Interviewer: The target is a tetrapyrrole biosynthesis uroporphyrinogen III synthase domain-containing protein from leotiomyceta, and the binder is a small protein of 68 residues.
Target sequence: MSSTTPDVPVLLLKTKSIPADGYQEIFAGWNNYLPTFLPVLEHRFREDALTWLKDVTSGGGFGFNETVEAPDRYGGIIFTSQRAVEAFTSIVESLDPRTRNELLPEAFPLYVVGPATARGLRSLGLKCQIIGEETGNGAALSAFMLDHYNRLPTSQTVRQDRKLPLLFLVGEVRRDIIPKSLQSPDLSQEARIGVHEVVIYETCEMASFHIDFARALEENIASEAMEQWVVVFSPQGCKAMLNCLGWLDETGRYRSEVPEASPLTTFIATIGPTTRDYLVSEFGFEPHVSAEKPSPEGIYAAIENYRNTNSETQL
Starting binder, the first reference: MSYEEDLNAFKAFLKKEGLNYSNIEYDDVLAFLESQGYKVDPEELEDLGFDRYALADVALYYLKEYGR

Co-folded model of the target and the binder:
């Protein structure tokens, strides 16, 4: 049996943030809330692409030494994603520190679209130029690169009478405005910049989510919880969640009548209106609350307000 | 500005950038707000405690707040 006040599980449909998570902090130890994280997405680096990138880096593909034979050479690297920076970080950290500056020399440009991407690269302590963060979007970054790269010394950017291409580390959903702009047929041949796109990471549905959610439900029933909250941050996992709760009919729509199977009552909170609207439009399900501010404090306040408003009729 | 107008602007931004809300990042929120005419200090948004899974709703919330 629980203590004098039953615990209230809070199932957070997200990956817990490291090193600290604001939802963990606000829910832990207050009003008997028990926060639990159930990831709905995962990000995976493509191992073949990582191996290739390490080989290019170690083989002198970014270095300026013309006497080193390197089958793949590049004049710079483009980043538009923090996940691409993370992939590159893993390569840089695998290098012998004694050779790092030769393999990634000071004048080598790392083109970035924004300040978070720039900060991630600066934390590596490389001597490379990290530039473009003020541009903010692919079109502006492309214009910046057309100007900057074409002004670099040809001793740096040309090999065997060919301008070295830029390497663009991307995810499976990518910004084609950059390759199209740099390689535009409207540019003179001299001005065009070749782009080699490499898919270095992908975002996948968390394959285990439906099992993880079902297990959390079973544990909360077994612990004799009377009330639980599910917090939804995105469309991901919503169908599996509603199915596990038994709230969908065979057509995938919210049931007009949901059979009561246990004393555990489940409430749904959404982080904001795009997530609420997804549940309504896709399933015909209106969540119990939607946060006004998409933050730990906003979710906490929405749940507290709902519970207080309904205290005399339930719990 | 109405929520529907803000949502349509955000969707147009995502389409132009080749993004969806499973792959938007913090810099994309900054870029979206600036594309809507709001000069945003990057550290100001970080101080608001963004959660990357909620970035679509964050972008629309702060577009409304900056448009006041």
């Amino acid at each position: 049996m629980s203590s004098t006040t039953p615990d209230v599980p809070v199932l957070l449909l997200k990956t817990k943030s490291i090193p600290a998570d604001g939802y963990q902090e606000i829910f832990a130890g207050w009003n008997n809330y028990l926060p639990t994280f159930l990831p709905v997405l995962e990000h995976r680096f493509r191992e073949d692409a990582l191996t290739w990138l390490k080989d290019v880096t170690s083989g002198g593909g970014f270095g300026f030494n013309e006497t080193v034979e390197a089958p793949d050479r590049y004049g710079g690297i483009i980043f538009t994603s923090q996940r691409a920076v993370e992939a590159f970080t893993s390569i840089v950290e695998s290098l012998d520190p004694r050779t790092r500056n030769e393999l990634l020399p000071e004048a080598f440009p790392l083109y970035v679209v924004g300040p978070a991407t720039a900060r991630g690269l600066r934390s590596l302590g490389l001597k490379c130029q990290i530039i473009g963060e003020e541009t903010g979007n692919g079109a502006a970054l492309s214009a910046f690169m057309l100007d900057h790269y074409n002004r670099l010394p040809t001793s740096q950017t040309v090999r065997q009478d060919r301008k070295l291409p830029l390497l663009f580390l991307v995810g499976e959903v990518r910004r084609d405005i950059i390759p199209k702009s740099l390689q535009s047929p409207d540019l003179s041949q001299e001005a065009r910049i070749g782009v080699h796109e490499v898919v270095i990471y992908e975002t996948c549905e968390m394959a285990s989510f439906h099992i993880d959610f079902a297990r959390a439900l079973e544990e909360n029933i077994a612990s004799e919880a009377m009330e639980q909250w599910v917090v939804v941050f995105s469309p991901q996992g919503c169908k599996a969640m509603l199915n596990c709760l038994g709230w969908l009919d065979e057509t995938g729509r919210y049931r007009s009548e949901v059979p009561e199977a246990s004393p555990l009552t489940t409430f749904i909170a959404t982080i904001g209106p795009t997530t609420r609207d997804y549940l309504v439009s896709e399933f015909g399900f209106e969540p119990h609350v939607s946060a006004e501010k998409p933050s730990p404090e906003g979710i906490y306040a929405a749940i507290e307000n709902y519970r207080n408003t309904n205290s005399e009729t339930q719990l | 500005m109405s929520y529907e107008e803000d949502l349509n602007a955000f969707k147009a931004f995502l389409k132009k950038e080749g993004l969806n809300y499973s792959n938007i990042e913090y810099d994309d929120v900054l870029a979206f707000l600036e594309s809507q005419g709001y000069k945003v200090d990057p550290e100001e948004l970080e101080d608001l405690g963004f959660d990357r899974y909620a970035l679509a709703d964050v972008a629309l919330y702060y577009l409304k707040e900056y448009g006041r």
Every structure and every verdict on binding in this conversation is computed, not measured in an experiment.
Would you kindly tell me whether the D27Y, D57M mutant is a gain or a loss for binding, in your view? One residue is in helix 2, the other in helix 4.

Designer: Seemingly a loss, and a large one by the prediction, so the reference stays as it is. In the reference, the binder's Asp27 hydrogen-bonds to the target's Ala116 and Thr117, and its Asp57 does the same with the target's Gly272, Thr274 and Thr275. The mutant has no pose the model trusts, so its new contacts can't be read. A likely reason is that methionine, being nonpolar, can't replace the hydrogen bonds of Asp57. The two mutations came together, so neither can be blamed alone.

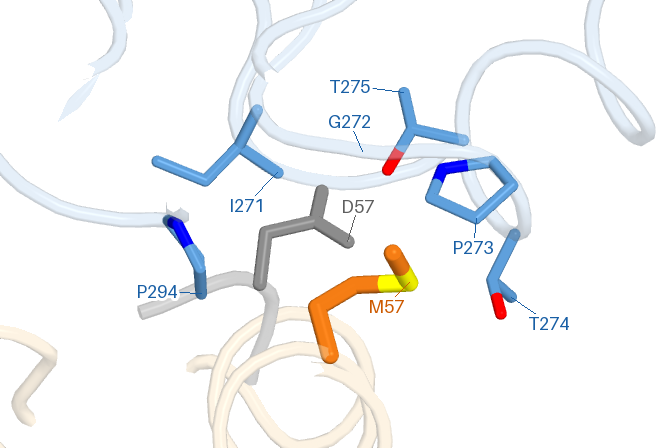
D57M in close-up, with the old side chain in gray, the new one in orange and the target's Ile271, Gly272, Pro273, Thr274, Thr275 and Pro294 in blue. These views use one predicted model apiece and draw its polar contacts as dashes; the text follows the consensus of the predictions, so the two can differ.

Interviewer: True or false: relative to the reference, D27E together with R52E, in the loop before helix 4, would favor binding to the target.

Designer: False; predicted binding would be about the same, and the reference is kept. Glu27 gives up the hydrogen bonds to the target's Ala116 and Thr117 and rests against Val113 instead. At position 52, an arginine that only grazes the target's His43 becomes a glutamate in a salt bridge with the target's Arg83. Perhaps that new pairing of opposite charges offsets what position 27 loses, though the mutant can't separate the two.

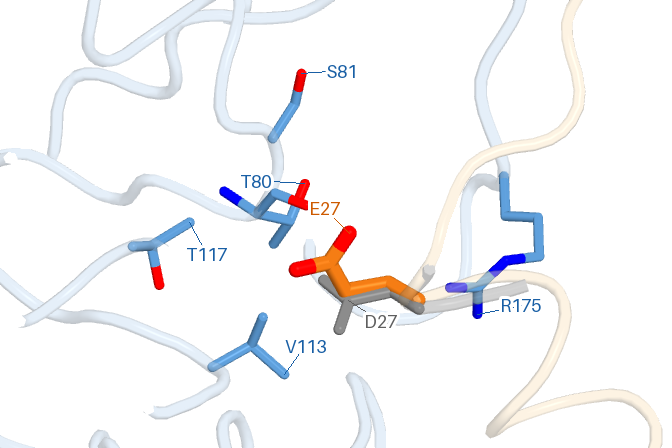
D27E in close-up, the old binder laid onto the new pose, with the target's Thr80, Ser81, Val113, Thr117 and Arg175.

Interviewer: Does the E17Q, L30M mutant bind the target less well than the reference? Those are in helices 1 and 2.

Designer: Yes, less well, according to the prediction, so neither mutation is carried forward. Glu17 forms a salt bridge with the target's Arg175. Gln17 has no charge to do that with, and it settles against the target's Asn137, which may be part of the cost. Met30 still touches the target's Pro115, as Leu30 does. The binder also shifts as a whole, and its Asp51 loses a salt bridge with the target's Lys14, so the blame is shared.

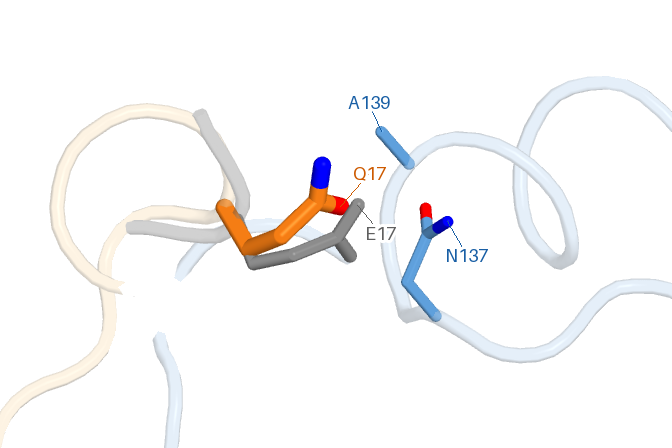
E17Q in close-up, the old binder laid onto the new pose, beside the target's Asn137 and Ala139.

Interviewer: Would D57L with Y61F, both in helix 4, be a step backward for this binder?

Designer: Yes, predicted binding worsens by a wide margin, and the reference stands. Asp57 has the hydrogen bonds to Gly272, Thr274 and Thr275 described earlier, while Tyr61 lies against the target's Lys293 and Pro294. The model again finds no pose it trusts. Leucine, like methionine, can't form those hydrogen bonds, which probably matters here. What Y61F contributes is unknown.

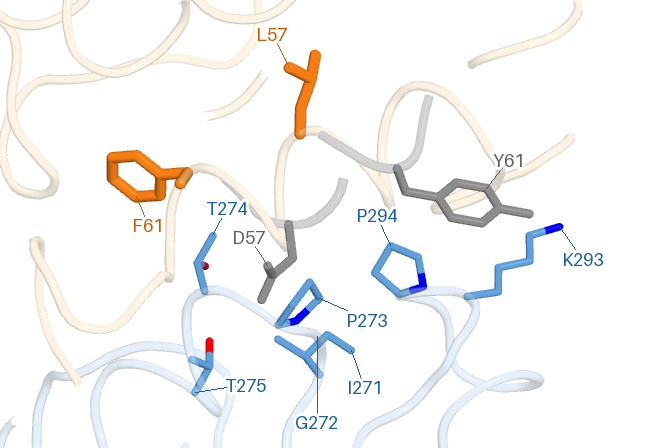
D57L and Y61F in close-up, the mutant laid onto the earlier design's pose, near the target's Ile271, Gly272, Pro273, Thr274, Thr275, Lys293 and Pro294.

Interviewer: Would you tell me whether the L30S, Y61W mutant, changed in helices 2 and 4, is a gain or a loss for binding?

Designer: Seemingly a gain, as the model ranks it, so Ser30 and Trp61 both enter the new reference. Trp61 keeps Tyr61's contacts with the target's Lys293 and Pro294 and adds a hydrogen bond to the backbone of Glu292. Its larger aromatic surface plausibly suits that spot. Ser30, by contrast, gives up Leu30's contact with Pro115 and finds no steady partner on the target. The better ranking belongs to the pair, even if the visible new contacts are at position 61.

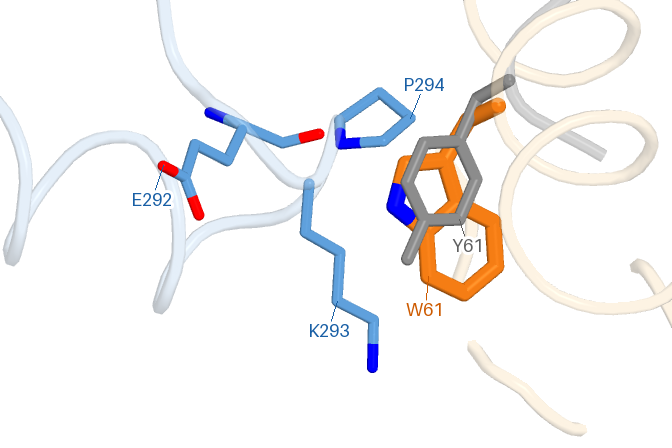
Y61W in close-up, with the target's Glu292, Lys293 and Pro294.

Interviewer: True or false: relative to this new reference, I24F with D57E would favor binding. Residue 24 is in the loop before helix 2.

Designer: False; it would strongly disfavor binding, by the prediction, and the reference is unchanged. Ile24 has no steady contact with the target, whereas Asp57 holds its hydrogen bonds to Gly272, Thr274 and Thr275. The mutant has no trustworthy pose. Glutamate keeps the negative charge, so loss of charge at position 57 can't be the reason. The contacts don't show which mutation does the harm.

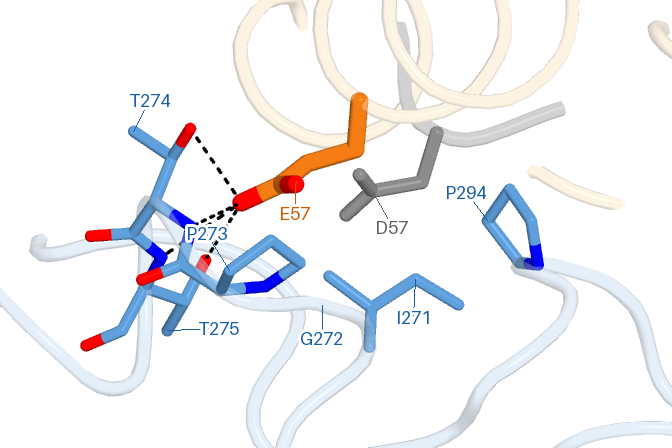
D57E in close-up, with the target's Ile271, Gly272, Pro273, Thr274, Thr275 and Pro294.

Interviewer: Does the Y3F, Y53E mutant bind the target less well than the reference? Residue 3 is in helix 1, and residue 53 is in the loop before helix 4.

Designer: No, it is predicted to bind better, and Phe3 and Glu53 join the reference. Phe3 loses Tyr3's hydrogen bond to the target's Asp277 but still lies against Asp277 and Pro273. Glu53 loses Tyr53's hydrogen bond to the target's Thr15 and stays against Lys14. A negative side chain plausibly suits the neighborhood of that lysine, and the binder's Asp51 regains its salt bridge with Lys14 too. How much each mutation contributes isn't isolated.

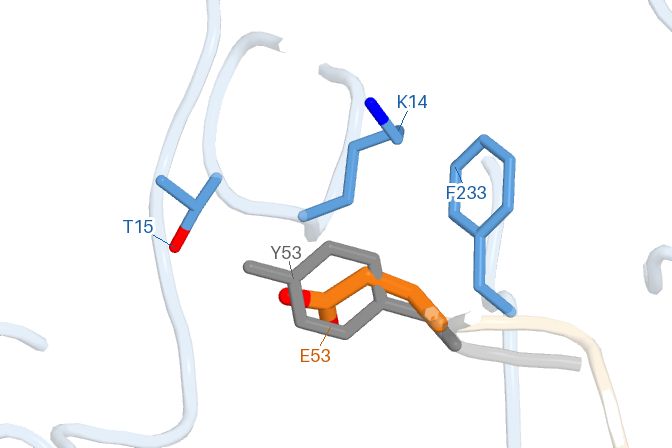
Y53E in close-up, with the target's Lys14, Thr15 and Phe233.

Interviewer: Would D27E with D57E, in helices 2 and 4, be a step backward for this binder?

Designer: Yes, predicted binding worsens, so both aspartates stay in the reference. The two sites behave differently. Glu57 keeps the hydrogen bonds to Thr274 and Thr275 and adds contact with the target's Pro273 and Pro294. Glu27 loses its hydrogen bonds to Ala116 and Thr117 and merely grazes Thr80. The longer side chain seems to fit position 27 poorly, which may explain the drop, but the mutations weren't tried separately.

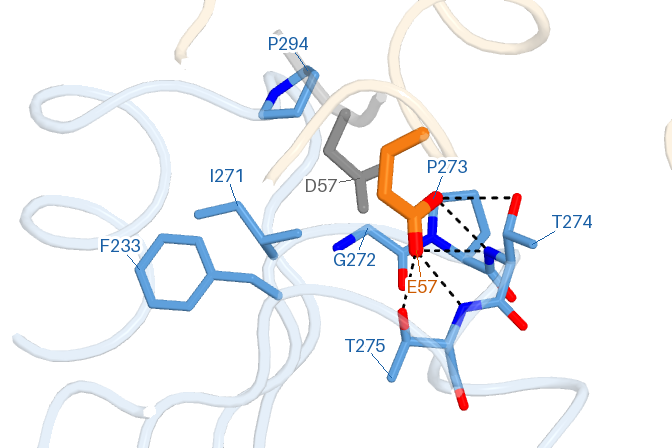
D57E in close-up, with the target's Phe233, Ile271, Gly272, Pro273, Thr274, Thr275 and Pro294.

Interviewer: Is the N23Y, A54V mutant, with both changes in loops, a gain or a loss for binding, in your view?

Designer: Seemingly a loss, and a heavy one in the prediction; the reference stays. Locally it looks fuller: Tyr23 sits against the target's Val173 and Thr203, where Asn23 made only light contact, and Val54 adds Phe233 to Ala54's contact with Ile271. But the whole pose moves. The binder's Glu17 lets go of Asn137 and Gly138, and its Glu25 loses a hydrogen bond to the backbone of Gln82. The added bulk may force that shift, though which residue is responsible is unclear.

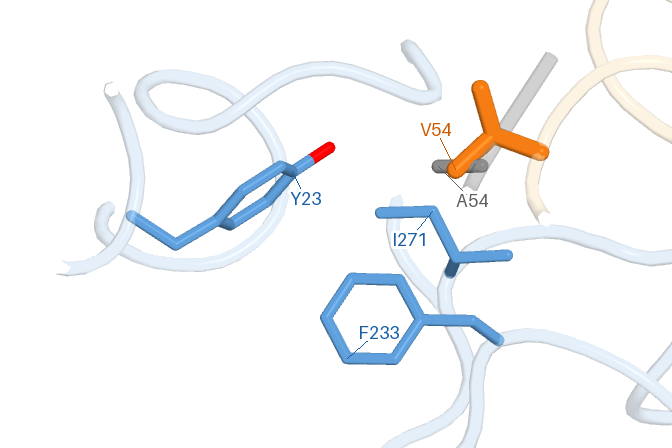
A54V in close-up, with the target's Tyr23, Phe233 and Ile271.

Interviewer: True or false: relative to the reference, N20S with E25H, in the loop between helices 1 and 2, would favor binding to the target.

Designer: False; it would disfavor binding, and the predicted drop is large. Nothing is carried forward. Glu25 hydrogen-bonds to the target's Ser81 and to the backbone of Gln82. His25 loses both and only brushes Arg83, a likely part of the cost. Asn20 has little contact to lose. The pose shifts as well, and new salt bridges elsewhere, from Lys11 to the target's Asp277 and from Asp27 to Arg175, don't rescue the ranking.

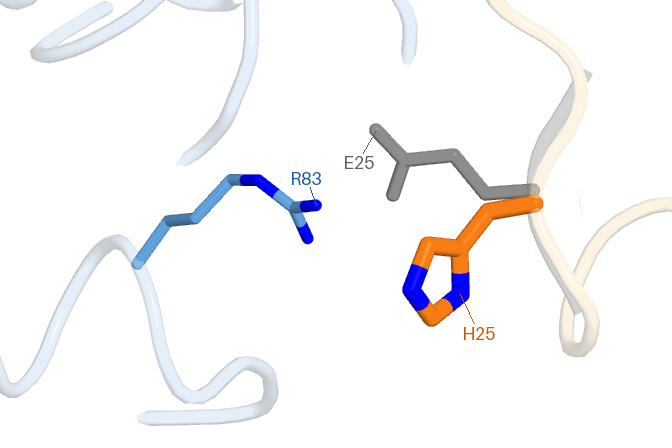
E25H in close-up, the old binder laid onto the new pose, with the target's Arg83.

Interviewer: Does the P42V, A54K mutant bind the target less well than the reference? Residue 42 is in helix 3, and residue 54 is in the loop before helix 4.

Designer: Yes, less well, by the prediction, so Pro42 and Ala54 remain. Val42 keeps Pro42's contact with Pro115 but loses the one with Ala116. Lys54 gains hydrogen bonds to the target's Tyr23 and the backbone of Pro294, plus contact with Phe233. Those gains don't explain a worse result. The pose shifts, however, and Glu17 again leaves Asn137 and Gly138, so the cost may lie away from the mutated sites.

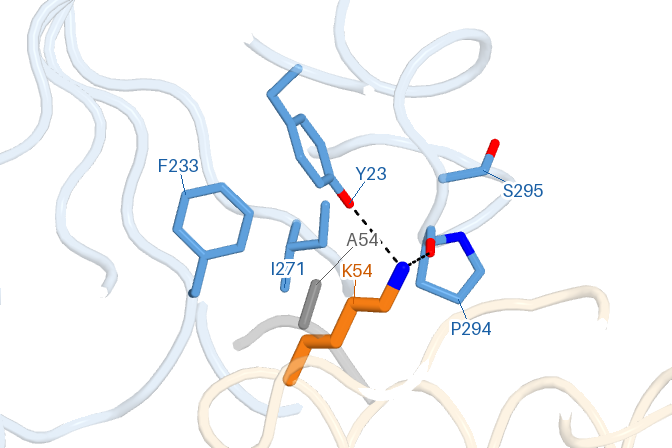
A54K in close-up, with the target's Tyr23, Phe233, Ile271, Pro294 and Ser295.

Interviewer: Would P42R with F50Y, in helix 3 and the loop after it, be a step backward for this binder?

Designer: Yes, predicted binding worsens, and the reference is kept. Arg42 still meets Pro115 but trades Ala116 for the target's Gly136. Tyr50 loosens Phe50's contact with Lys293 and Pro294. Glu17 gains a salt bridge with Arg175 while losing Asn137 and Gly138, and Glu25 loses its bond to the backbone of Gln82. Arginine's charge may suit the nonpolar Pro115 and Ala116 surface poorly, but F50Y came with it.

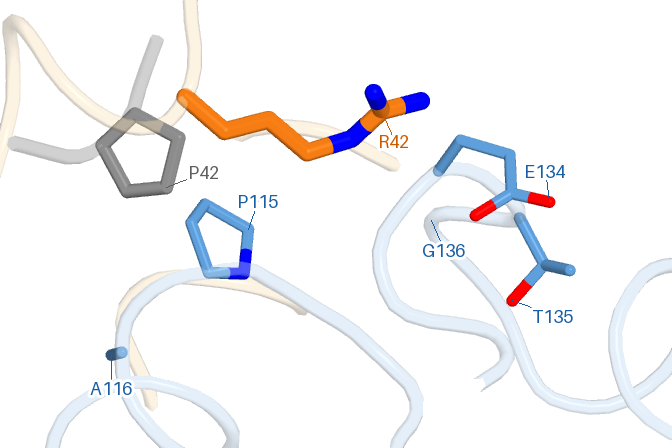
P42R in close-up, with the target's Pro115, Ala116, Glu134, Thr135 and Gly136.

Interviewer: Is the E25S, L60R mutant a gain or a loss for binding? Residue 60 is in helix 4.

Designer: Seemingly a loss, again a large one as predicted, and the reference doesn't change. Glu25 has its hydrogen bonds to Ser81 and Gln82, while Leu60 only skims the target's Thr274. The mutant yields no reliable pose. Serine is shorter and uncharged, so it probably can't stand in for Glu25. L60R could also contribute.

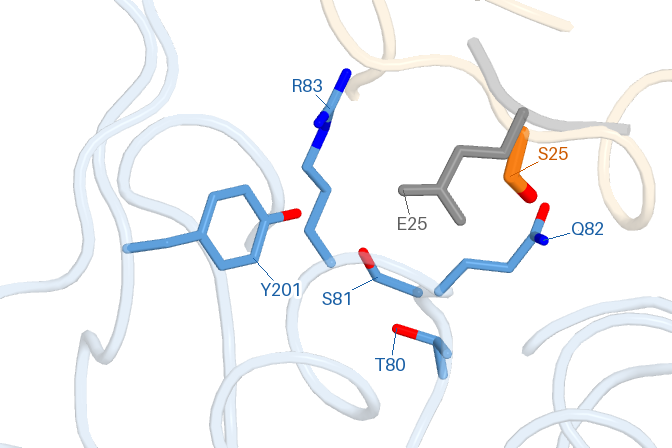
E25S in close-up, the mutant laid onto the earlier design's pose, with the target's Thr80, Ser81, Gln82, Arg83 and Tyr201.

Interviewer: True or false: relative to the reference, E43D, F50Y, D57E and L60M together would favor binding. They run from helix 3 through the following loop into helix 4.

Designer: True, by the prediction, and all four enter the reference. Asp43 keeps Glu43's salt bridge with the target's Arg119. Glu57 keeps the hydrogen bonds to Thr274 and Thr275 and adds contact with Pro294; its retained charge and extra length plausibly suit this site. Tyr50 has a looser hold on Lys293 and Pro294 than Phe50, and Met60 only skims Thr274, as Leu60 does. Elsewhere, Glu17 and Asp28 gain salt bridges with Arg175. No single mutation can claim the gain.

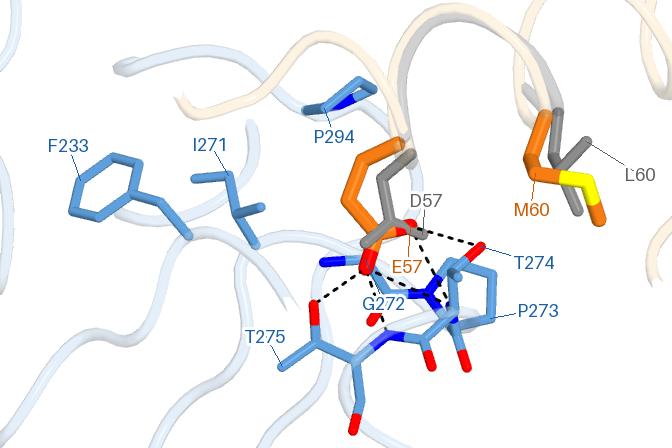
D57E and L60M in close-up, with the target's Phe233, Ile271, Gly272, Pro273, Thr274, Thr275 and Pro294.

Interviewer: Which design is the best overall?

Designer: This last reference, which is predicted to be far better than the starting binder and has a confident modelled interface.
Best design: MSFEEDLNAFKAFLKKEGLNYSNIEYDDVSAFLESQGYKVDPDELEDLGYDREALAEVAMWYLKEYGR

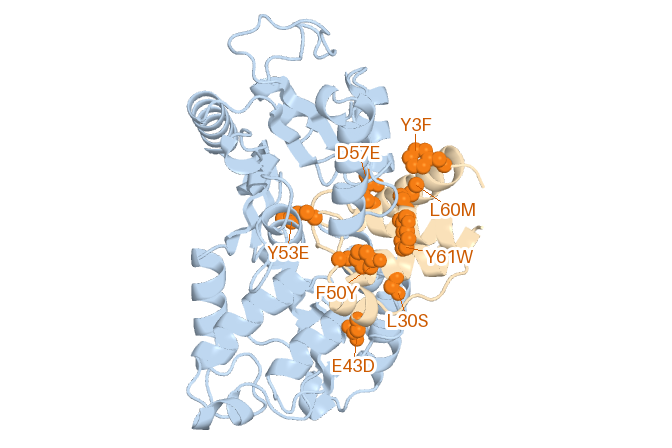
The whole final complex, with the target in pale blue, the binder in pale orange and the side chains that differ from the start as orange spheres.

Interviewer: So what does this target want from a binder?

Designer: Mostly, the predictions favor well-placed acids. Position 57 needs one to hold Thr274 and Thr275: both mutants with a nonpolar residue there fare far worse. Glutamate appears in two losing mutants and one winning one, so it is workable in the right company rather than proven superior. At position 25, the predictions favor glutamate for Ser81 and Gln82, with histidine and serine both in heavy losses. At position 27, aspartate looks safer for Ala116 and Thr117, since glutamate loses those bonds both times.

Acids also suit the target's basic patches: positions 43, 46 and 47 at Arg119, 17 and 28 at Arg175, and 51 and 53 at Lys14. Position 61 favors a broad aromatic, tryptophan, against Lys293 and Pro294, and position 3 accepts phenylalanine beside Pro273 and Asp277.

As for what to avoid, replacing Pro42 or enlarging Ala54 appears only in losing mutants, always alongside another mutation, so that is a caution, not a rule. F50Y appears in both a loss and a gain, so it settles little. Above all, a new local contact isn't enough if the binder shifts and loosens its hold elsewhere.